# Side-chain swaps at a nanobody interface with a NERD domain-containing protein

An aspartate in a loop near the target's N-terminus stands out at this site, where arginine, tyrosine and threonine side chains of the starting nanobody converge on it. The target is a NERD domain-containing protein from Lysinibacillus, and the sequence may represent one domain of it. Every structure and binding outcome described here is computed rather than measured.

Target: MINLIESNMNFEFPEDIKVIKLDDTTFYREHFMKLPSSKSIDFLIEDNNNFLLIEVKNFKLALKNKDTKNRFQTGNKDSLSLEVALKVRDSISCILGATRTSQESEISSYKNILKHNINLKVILLLIPPPFYTERENIAIKIALQDDLKKKLKWLNAKIHILDDNDFTKMKPDIKITNTAI

Starting nanobody (VHH): QVQLVESGGGLVQAGDSLRLACAASGITFSDYNMGWFRQAPGKEREYIARIRVDTGKAYYADSVKGRYTISRDNAKNTAYLQMNSLKPEDTANYYCAAAGSSSTGFFEDSYNYWGQGTQVTVSS

Here is the predicted structure of the unmutated complex.
Amino acid sequence: MINLIESNMNFEFPEDIKVIKLDDTTFYREHFMKLPSSKSIDFLIEDNNNFLLIEVKNFKLALKNKDTKNRFQTGNKDSLSLEVALKVRDSISCILGATRTSQESEISSYKNILKHNINLKVILLLIPPPFYTERENIAIKIALQDDLKKKLKWLNAKIHILDDNDFTKMKPDIKITNTAI
Amino acid sequence: QVQLVESGGGLVQAGDSLRLACAASGITFSDYNMGWFRQAPGKEREYIARIRVDTGKAYYADSVKGRYTISRDNAKNTAYLQMNSLKPEDTANYYCAAAGSSSTGFFEDSYNYWGQGTQVTVSS
Repeated sequence: MINLIESNMNFEFPEDIKVIKLDDTTFYREHFMKLPSSKSIDFLIEDNNNFLLIEVKNFKLALKNKDTKNRFQTGNKDSLSLEVALKVRDSISCILGATRTSQESEISSYKNILKHNINLKVILLLIPPPFYTERENIAIKIALQDDLKKKLKWLNAKIHILDDNDFTKMKPDIKITNTAI
Repeated sequence: QVQLVESGGGLVQAGDSLRLACAASGITFSDYNMGWFRQAPGKEREYIARIRVDTGKAYYADSVKGRYTISRDNAKNTAYLQMNSLKPEDTANYYCAAAGSSSTGFFEDSYNYWGQGTQVTVSS
């Protein structure tokens, strides 16, 4: 198993899949990030013509305040759907840039994401804050997912916003555990 | 040309064991990854396990880990699913599937060939 840590969770991936944490790469840190406000998705997986982008957001310990609530609304600069859309765009740009610098890099090995006839999926793994009801969480996920679909229509990607239980059901080969501290 | 045929399903009692077989024809078996999936009535299809035919390395969904074993016999072009400690919630139609040589079988969309399914019913 390949172990990667994000948002105080350990992700165990099957060792036979191609997975990368983009912000852990030298190219991302030393070249792509020279542009201020550059971002990346947390995990990228490639298997043949299937690509999966995963962003992890953990609000388990979030306090009830306006800044946090703004993250769960569409149509503002702090919205989760906008942030994920920007991270996906920047991740694709990072792959393109790595390909053009002609350096063999771990990132440029994902260049086939730029081809047509691929299946692209984007998952936001969202651990909701404790202050919304179950019904409110459902409505929030639907609104954010619809907004993210609109913002990423140019990629023709399948979009899912999932909590940890639903993520495990959809991707049962990926094991998620809390990081012990 | 490519055919996957499941066998070994049936009606059993909780706690029993069952072994499913998936006979493959029309493919070079060692170039594939074989998977087992199940679908209960009114439910979405659920991934259970996959095996790399060339190495024999197996992967399992947490829901069946420790109770199910996937294996293959390259001489017979057959994948197997050994199911132990069966529960009523294991009741489903069980499908085998094959993913092409360039895929690990991690994505369900990679499975190009599917069997017809075999029913497993576990009574309480």

Numbering is sequential along each chain and follows no antibody scheme. The aspartate is target D16, in the loop spanning P14 to I17. The site also includes strand residues I45, D47, N50 and L52 and a second loop spanning K171 to I174. All swaps are in the nanobody. Each trial is compared with the baseline, the best design up to that point, and its swaps carry forward only if they improve on it.

## The CDR2 tyrosine and the CDR3 phenylalanines

Trial 1 makes Y59L+G105N. In CDR2, Y59 lies against target P14, E15 and D16 and hydrogen-bonds to the acidic pair, while G105 in CDR3 only grazes target D47. The calculation strongly disfavors the variant and cannot place it reliably on the target. Loss of the flat ring or crowding at the glycine could be responsible.

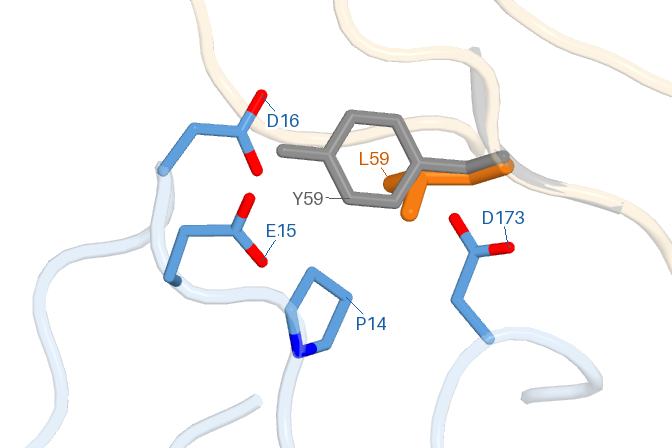
Y59L overlaid on the baseline pose near target P14, E15, D16 and D173, with the old side chain gray, the new one orange and target residues blue, as in all close-ups. Only one of the repeated predictions is pictured each time, with dashes for its possible hydrogen bonds; the description keeps to bonds found in a majority of the models.

Trial 2 introduces F107Y in CDR3, where the phenylalanine rests on target I45, D47, N50 and L52. The modelled interaction gets weaker. The tyrosine reaches target K171 and hydrogen-bonds to the L52 backbone but leaves I45, and nanobody F106 loses target P14. Accommodating the hydroxyl may shift both rings, costing more in nonpolar contact than the new bond returns.

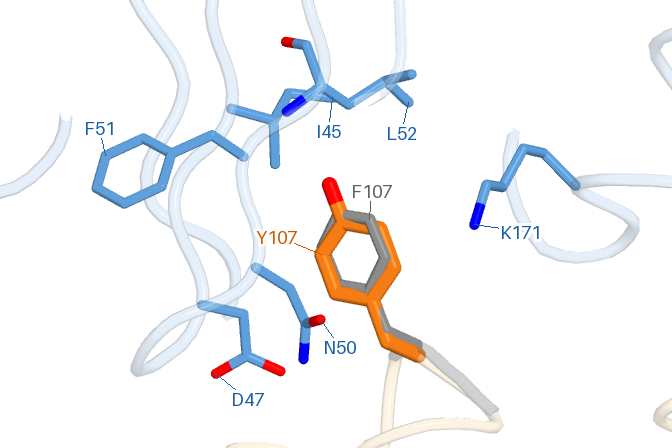
F107Y among target I45, D47, N50, F51, L52 and K171.

In trial 3, F107S replaces the same ring, with its contacts along the target strands, by a small polar side chain. This variant is expected to be a much weaker binder. No dependable bound structure emerges, plausibly because serine cannot cover target I45 and L52.

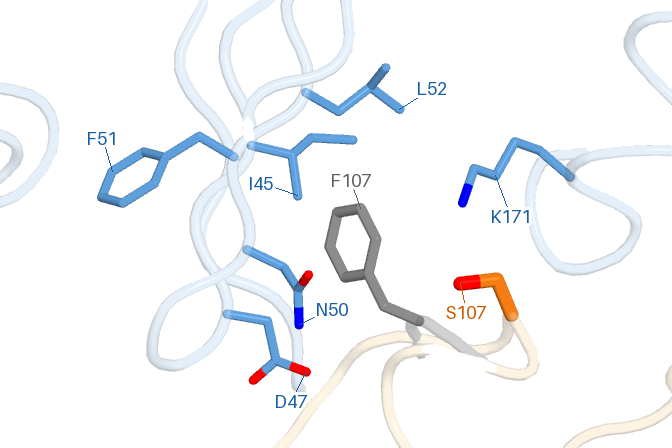
F107S overlaid on the baseline pose near target I45, D47, N50, L52 and K171.

Trial 4 changes both CDR3 rings with F106W+F107V. F106 sits among target P14, I17, I45, K171, D173 and I174, next to the strand surface under F107. The pair is expected to reduce affinity sharply, and the binding geometry becomes uncertain. Tryptophan may be too large for its pocket or valine too short for the strands, but the trial cannot separate these effects.

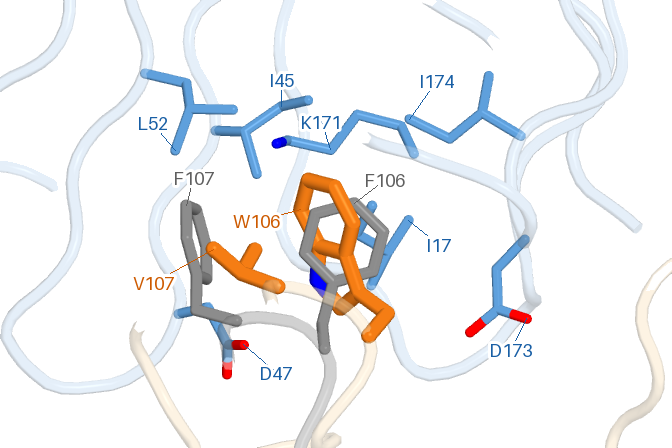
F106W+F107V with target I17, I45, D47, L52, K171, D173 and I174.

Trial 5, Y59F, removes only the hydroxyl from the CDR2 ring that hydrogen-bonds to target E15 and D16. The swap is favored by the calculation and joins the baseline. F59 still lies along target P14, E15 and D16, though without hydrogen bonds. In the framework, nanobody D62 gains a backbone-to-backbone hydrogen bond with target P172, while nanobody Y47 loses its bond to target D173. The ring's contact appears to matter more than its hydroxyl, whose removal may let the nanobody settle differently against the loops.

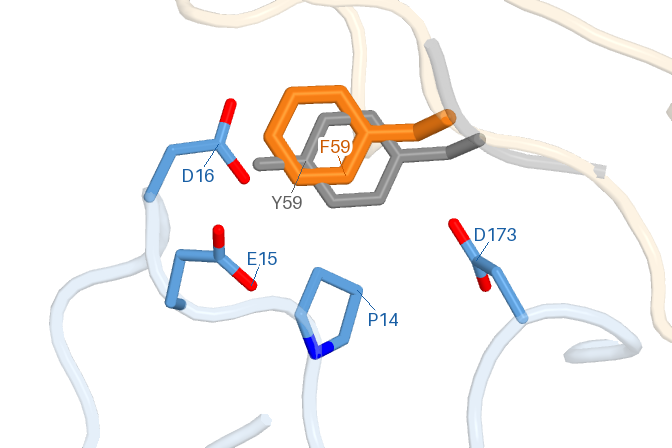
Y59F beside target P14, E15, D16 and D173.

## The charged contacts and the CDR3 loop

Trial 6 applies R50S+F107L to the baseline, which now carries F59. Nanobody R50 in CDR2 forms a salt bridge with target D16, and F107 covers the strand patch around target I45 and L52. The modelled interaction gets far weaker, with no reliable placement. A charge pair and an aromatic surface disappear together, so neither loss can be singled out.

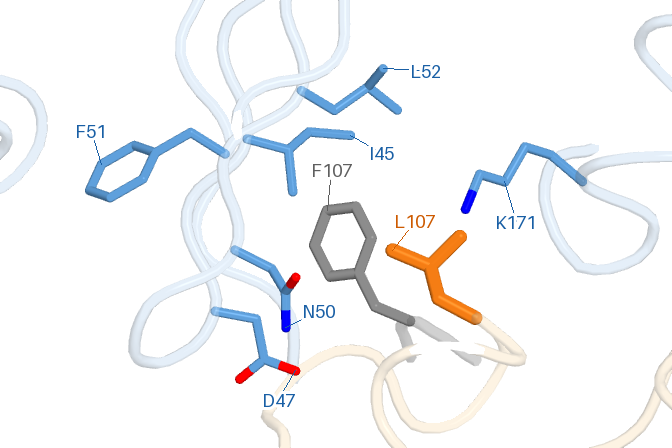
F107L overlaid on the baseline pose near target I45, D47, N50, L52 and K171.

R52L+T104L follows in trial 7. Nanobody R52 in CDR2 also pairs with target D16, while T104 in CDR3 touches D16 and hydrogen-bonds to target D47 through both backbone and side chain. The combination is heavily disfavored by the calculation, and its contacts cannot be assigned. Leucine offers neither a charge nor a hydroxyl, so the target's carboxylates would probably be left with poorer partners.

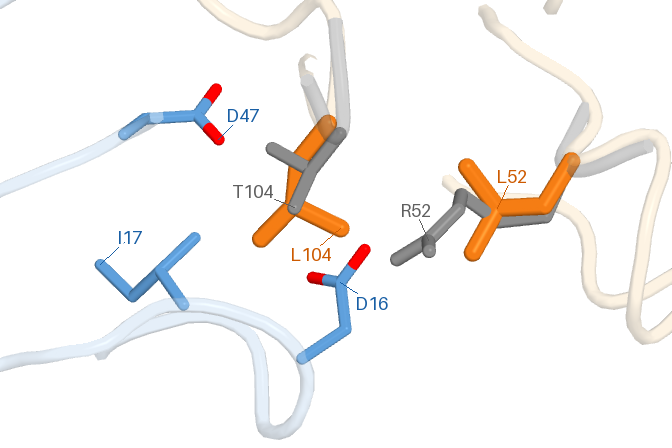
R52L+T104L overlaid on the baseline pose near target D16, I17 and D47.

Trial 8 combines F107Y+D109L, altering the ring over the target strands and a CDR3 aspartate that forms a salt bridge with target K121 in this baseline. A large reduction in affinity is expected, and the model settles on no trustworthy complex. Tyrosine was already unfavorable in trial 2. Losing the charge opposite the lysine may add to that cost.

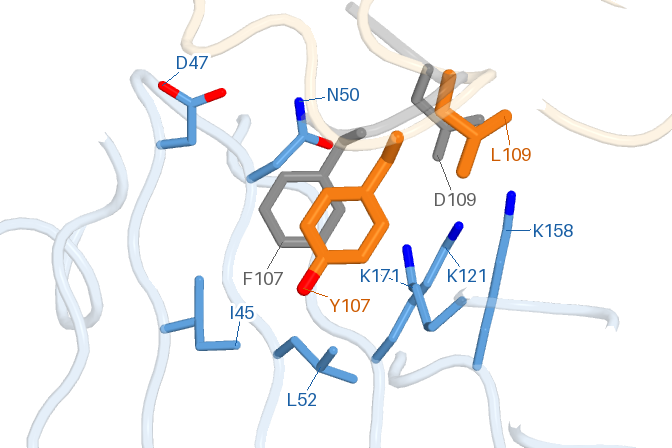
F107Y+D109L overlaid on the baseline pose near target I45, D47, N50, L52, K121 and K171.

Trial 9 tests F106H alone, at the ring lodged among target P14, I17, I45 and I174. The result is expected to be a far weaker binder, and its position on the target is unresolved. Histidine is aromatic but smaller and more polar, which probably suits a pocket lined with proline and isoleucines poorly.

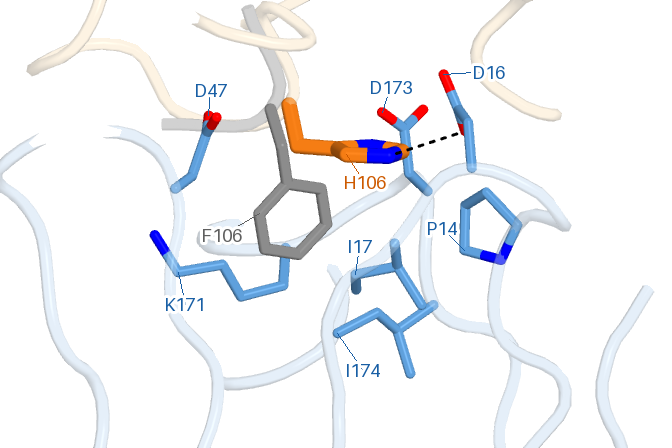
F106H with target P14, D16, I17, D47, K171, D173 and I174.

In trial 10 the swaps are G105L+D109E. The glycine has only marginal contact with target D47, and the aspartate pairs with target K121. The calculation disfavors this variant by a wide margin and yields no credible binding mode. Glutamate preserves the charge, whereas leucine adds bulk and restricts the backbone between nanobody T104 and F106. The glycine swap is therefore the likelier cause, although it is not isolated.

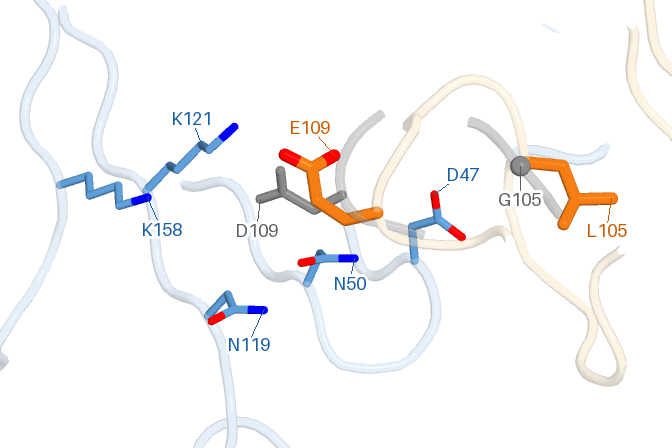
G105L+D109E with target D47, N50, N119, K121 and K158.

Trial 11 makes R52Y, exchanging an arginine paired with target D16 for a neutral ring. The modelled interaction becomes much weaker. The tyrosine touches D16 and hydrogen-bonds to it, and nanobody G105 gains a backbone hydrogen bond to target D47, but F106 loses target P14. Neutral hydrogen bonds apparently do not make up for the salt bridge on this acidic loop.

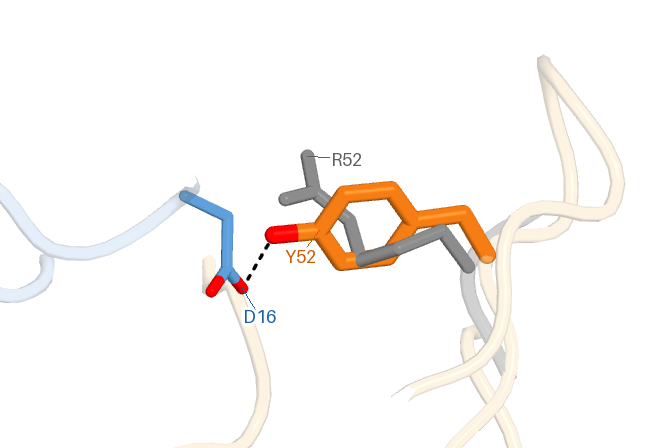
R52Y beside target D16.

## The hydrophobic pocket and the strand surface

Trial 12, F106S, removes the ring that bridges target I45 and the loops carrying I17 and I174. The swap is expected to reduce affinity greatly. Serine hydrogen-bonds to target D173 but keeps none of the ring's nonpolar contacts. Together with the histidine result, this suggests that the pocket needs hydrophobic filling more than a polar partner at its rim.

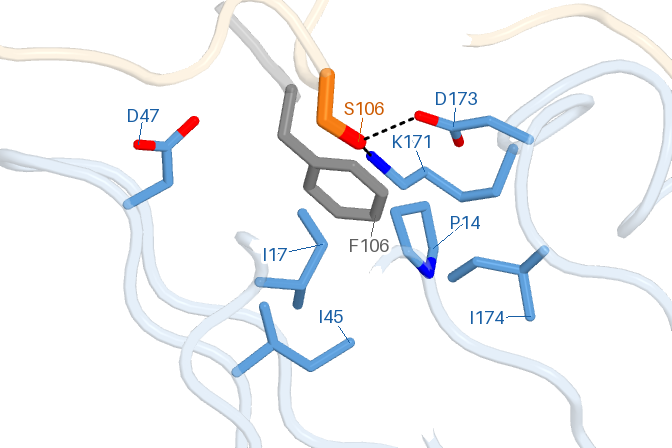
F106S with target P14, I17, I45, D47, K171, D173 and I174.

Trial 13 pairs S103M+F107Y. In this baseline the CDR3 serine only brushes target D47 and N48, while F107 lies on the adjoining strand surface. A much weaker binder is expected, and the predicted placement is too uncertain to interpret. Methionine may fit badly on this polar edge, but the tyrosine could account for the loss by itself.

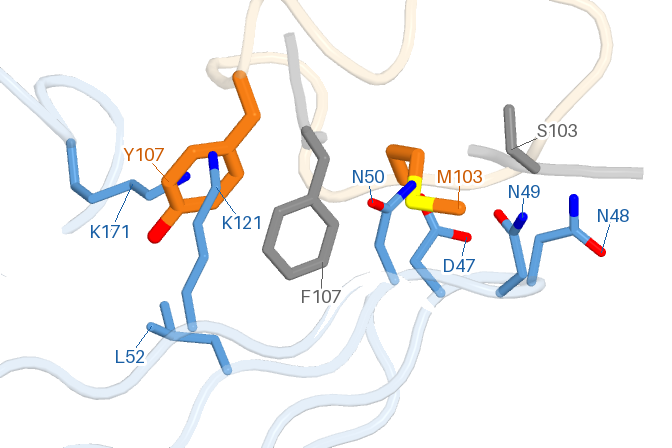
S103M+F107Y overlaid on the baseline pose near target D47, N48, N50, L52 and K171.

Trial 14 brings together K57N+F107L. The CDR2 lysine runs alongside target E15 and forms a salt bridge with it, and F107 contacts target I45, D47, N50 and L52. The pair is strongly disfavored by the calculation and gives no well-defined complex. Leucine at 107 is shared with trial 6, hinting that hydrophobicity without a ring is insufficient. Both trials also remove a salt bridge, however, so the cause remains open.

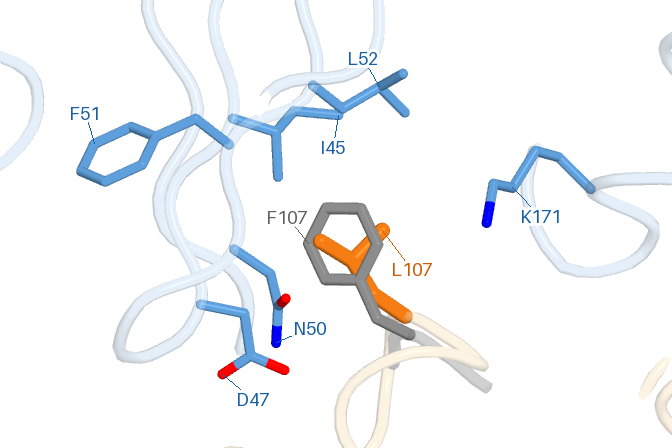
F107L with target I45, D47, N50, F51, L52 and K171.

Trial 15 returns to F107Y alone, now with F59 present, at the ring covering target I45 and L52. The modelled interaction weakens greatly. The tyrosine touches target D47, N50 and K171 but neither I45 nor L52, and the backbone bond of trial 2 is absent. Nanobody F106 also loses target I45, although Y47 regains its hydrogen bond to target D173. In both backgrounds, the hydroxyl seems to draw the ring away from nonpolar surface.

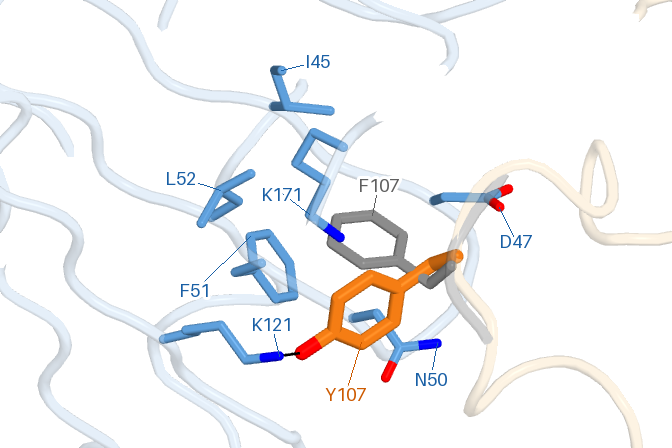
F107Y among target I45, D47, N50, L52, K121 and K171.

## The acidic loop and the lysine at the edge

Trial 16 makes R50Y at the other nanobody arginine paired with target D16. Affinity is expected to fall steeply, and the variant cannot be positioned with confidence. Loss of the positive charge, common to this swap and R50S, is a likely reason, though the rigid ring may also fit poorly.

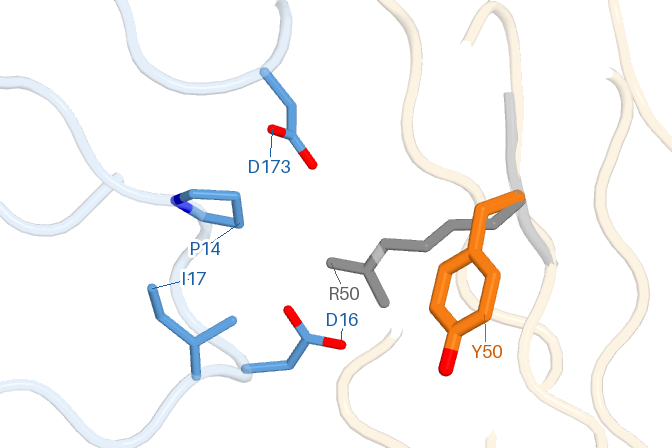
R50Y overlaid on the baseline pose near target P14, D16, I17 and D173.

In trial 17, F59L puts a branched aliphatic side chain in place of the ring lying along target P14, E15 and D16. The calculation strongly disfavors it and finds no convincing bound arrangement. Since tyrosine and phenylalanine both sit against this loop, a flat aromatic face seems to be what leucine lacks. This swap alone could also explain trial 1.

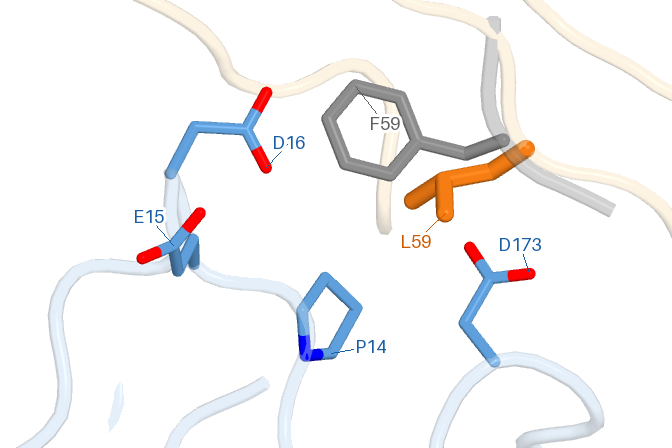
F59L beside target P14, E15, D16 and D173.

Trial 18 makes D109E+N112D in CDR3. D109 forms the salt bridge with target K121, while N112 has no persistent contact with the target. The pair is expected to enhance affinity, and both swaps enter the baseline. E109 keeps the salt bridge, and D112 likewise makes no lasting contact, so the contacts do not explain the gain. Longer reach toward the lysine or the added negative charge may help, but neither swap can be credited alone. The tolerance of E109 here further implicates G105L in trial 10.

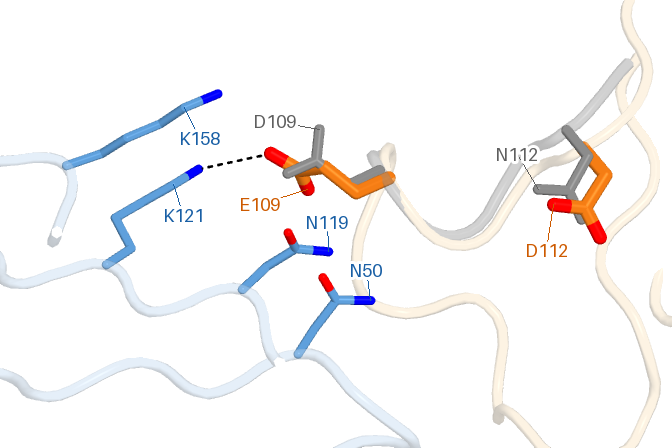
D109E+N112D with target N50, N119, K121 and K158.

## The complete interface

The best design overall carries Y59F+D109E+N112D. It is expected to be a much stronger binder than the starting nanobody, although its predicted interface is only moderately certain.

Final nanobody: QVQLVESGGGLVQAGDSLRLACAASGITFSDYNMGWFRQAPGKEREYIARIRVDTGKAFYADSVKGRYTISRDNAKNTAYLQMNSLKPEDTANYYCAAAGSSSTGFFEESYDYWGQGTQVTVSS

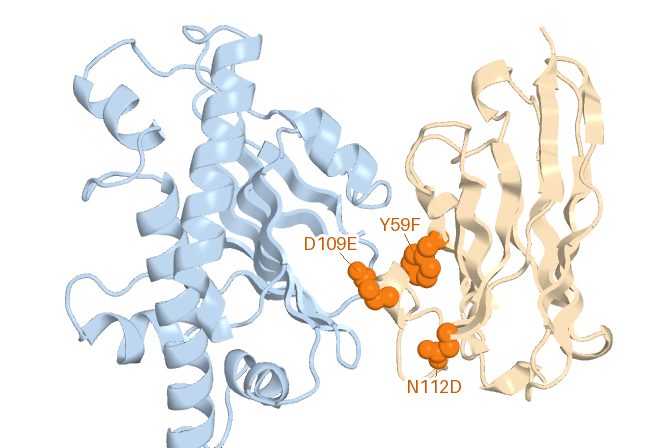
The whole final complex, with the target pale blue, the nanobody pale orange and side chains that differ from the start as orange spheres.

Against this target, the predictions favor a hydrophobic center formed by phenylalanines at nanobody positions 106 and 107. F106 fills the pocket lined by target P14, I17, I45 and I174, and F107 covers target I45 and L52. On the acidic loop, they favor arginines at nanobody 50 and 52 facing target D16, and an aromatic ring at 59, preferably phenylalanine. At the edge, they favor E109 opposite target K121, together with D112. Nanobody K57, T104 and G105 persist in the best design, but each was changed only alongside another swap, so their individual importance is less certain.

The predictions argue against smaller, polar side chains at nanobody 106, tyrosine or serine at 107, leucine at 59, and trading either arginine for a neutral residue. In these models, a new hydrogen bond does not compensate for lost hydrophobic contact or a lost salt bridge to target D16.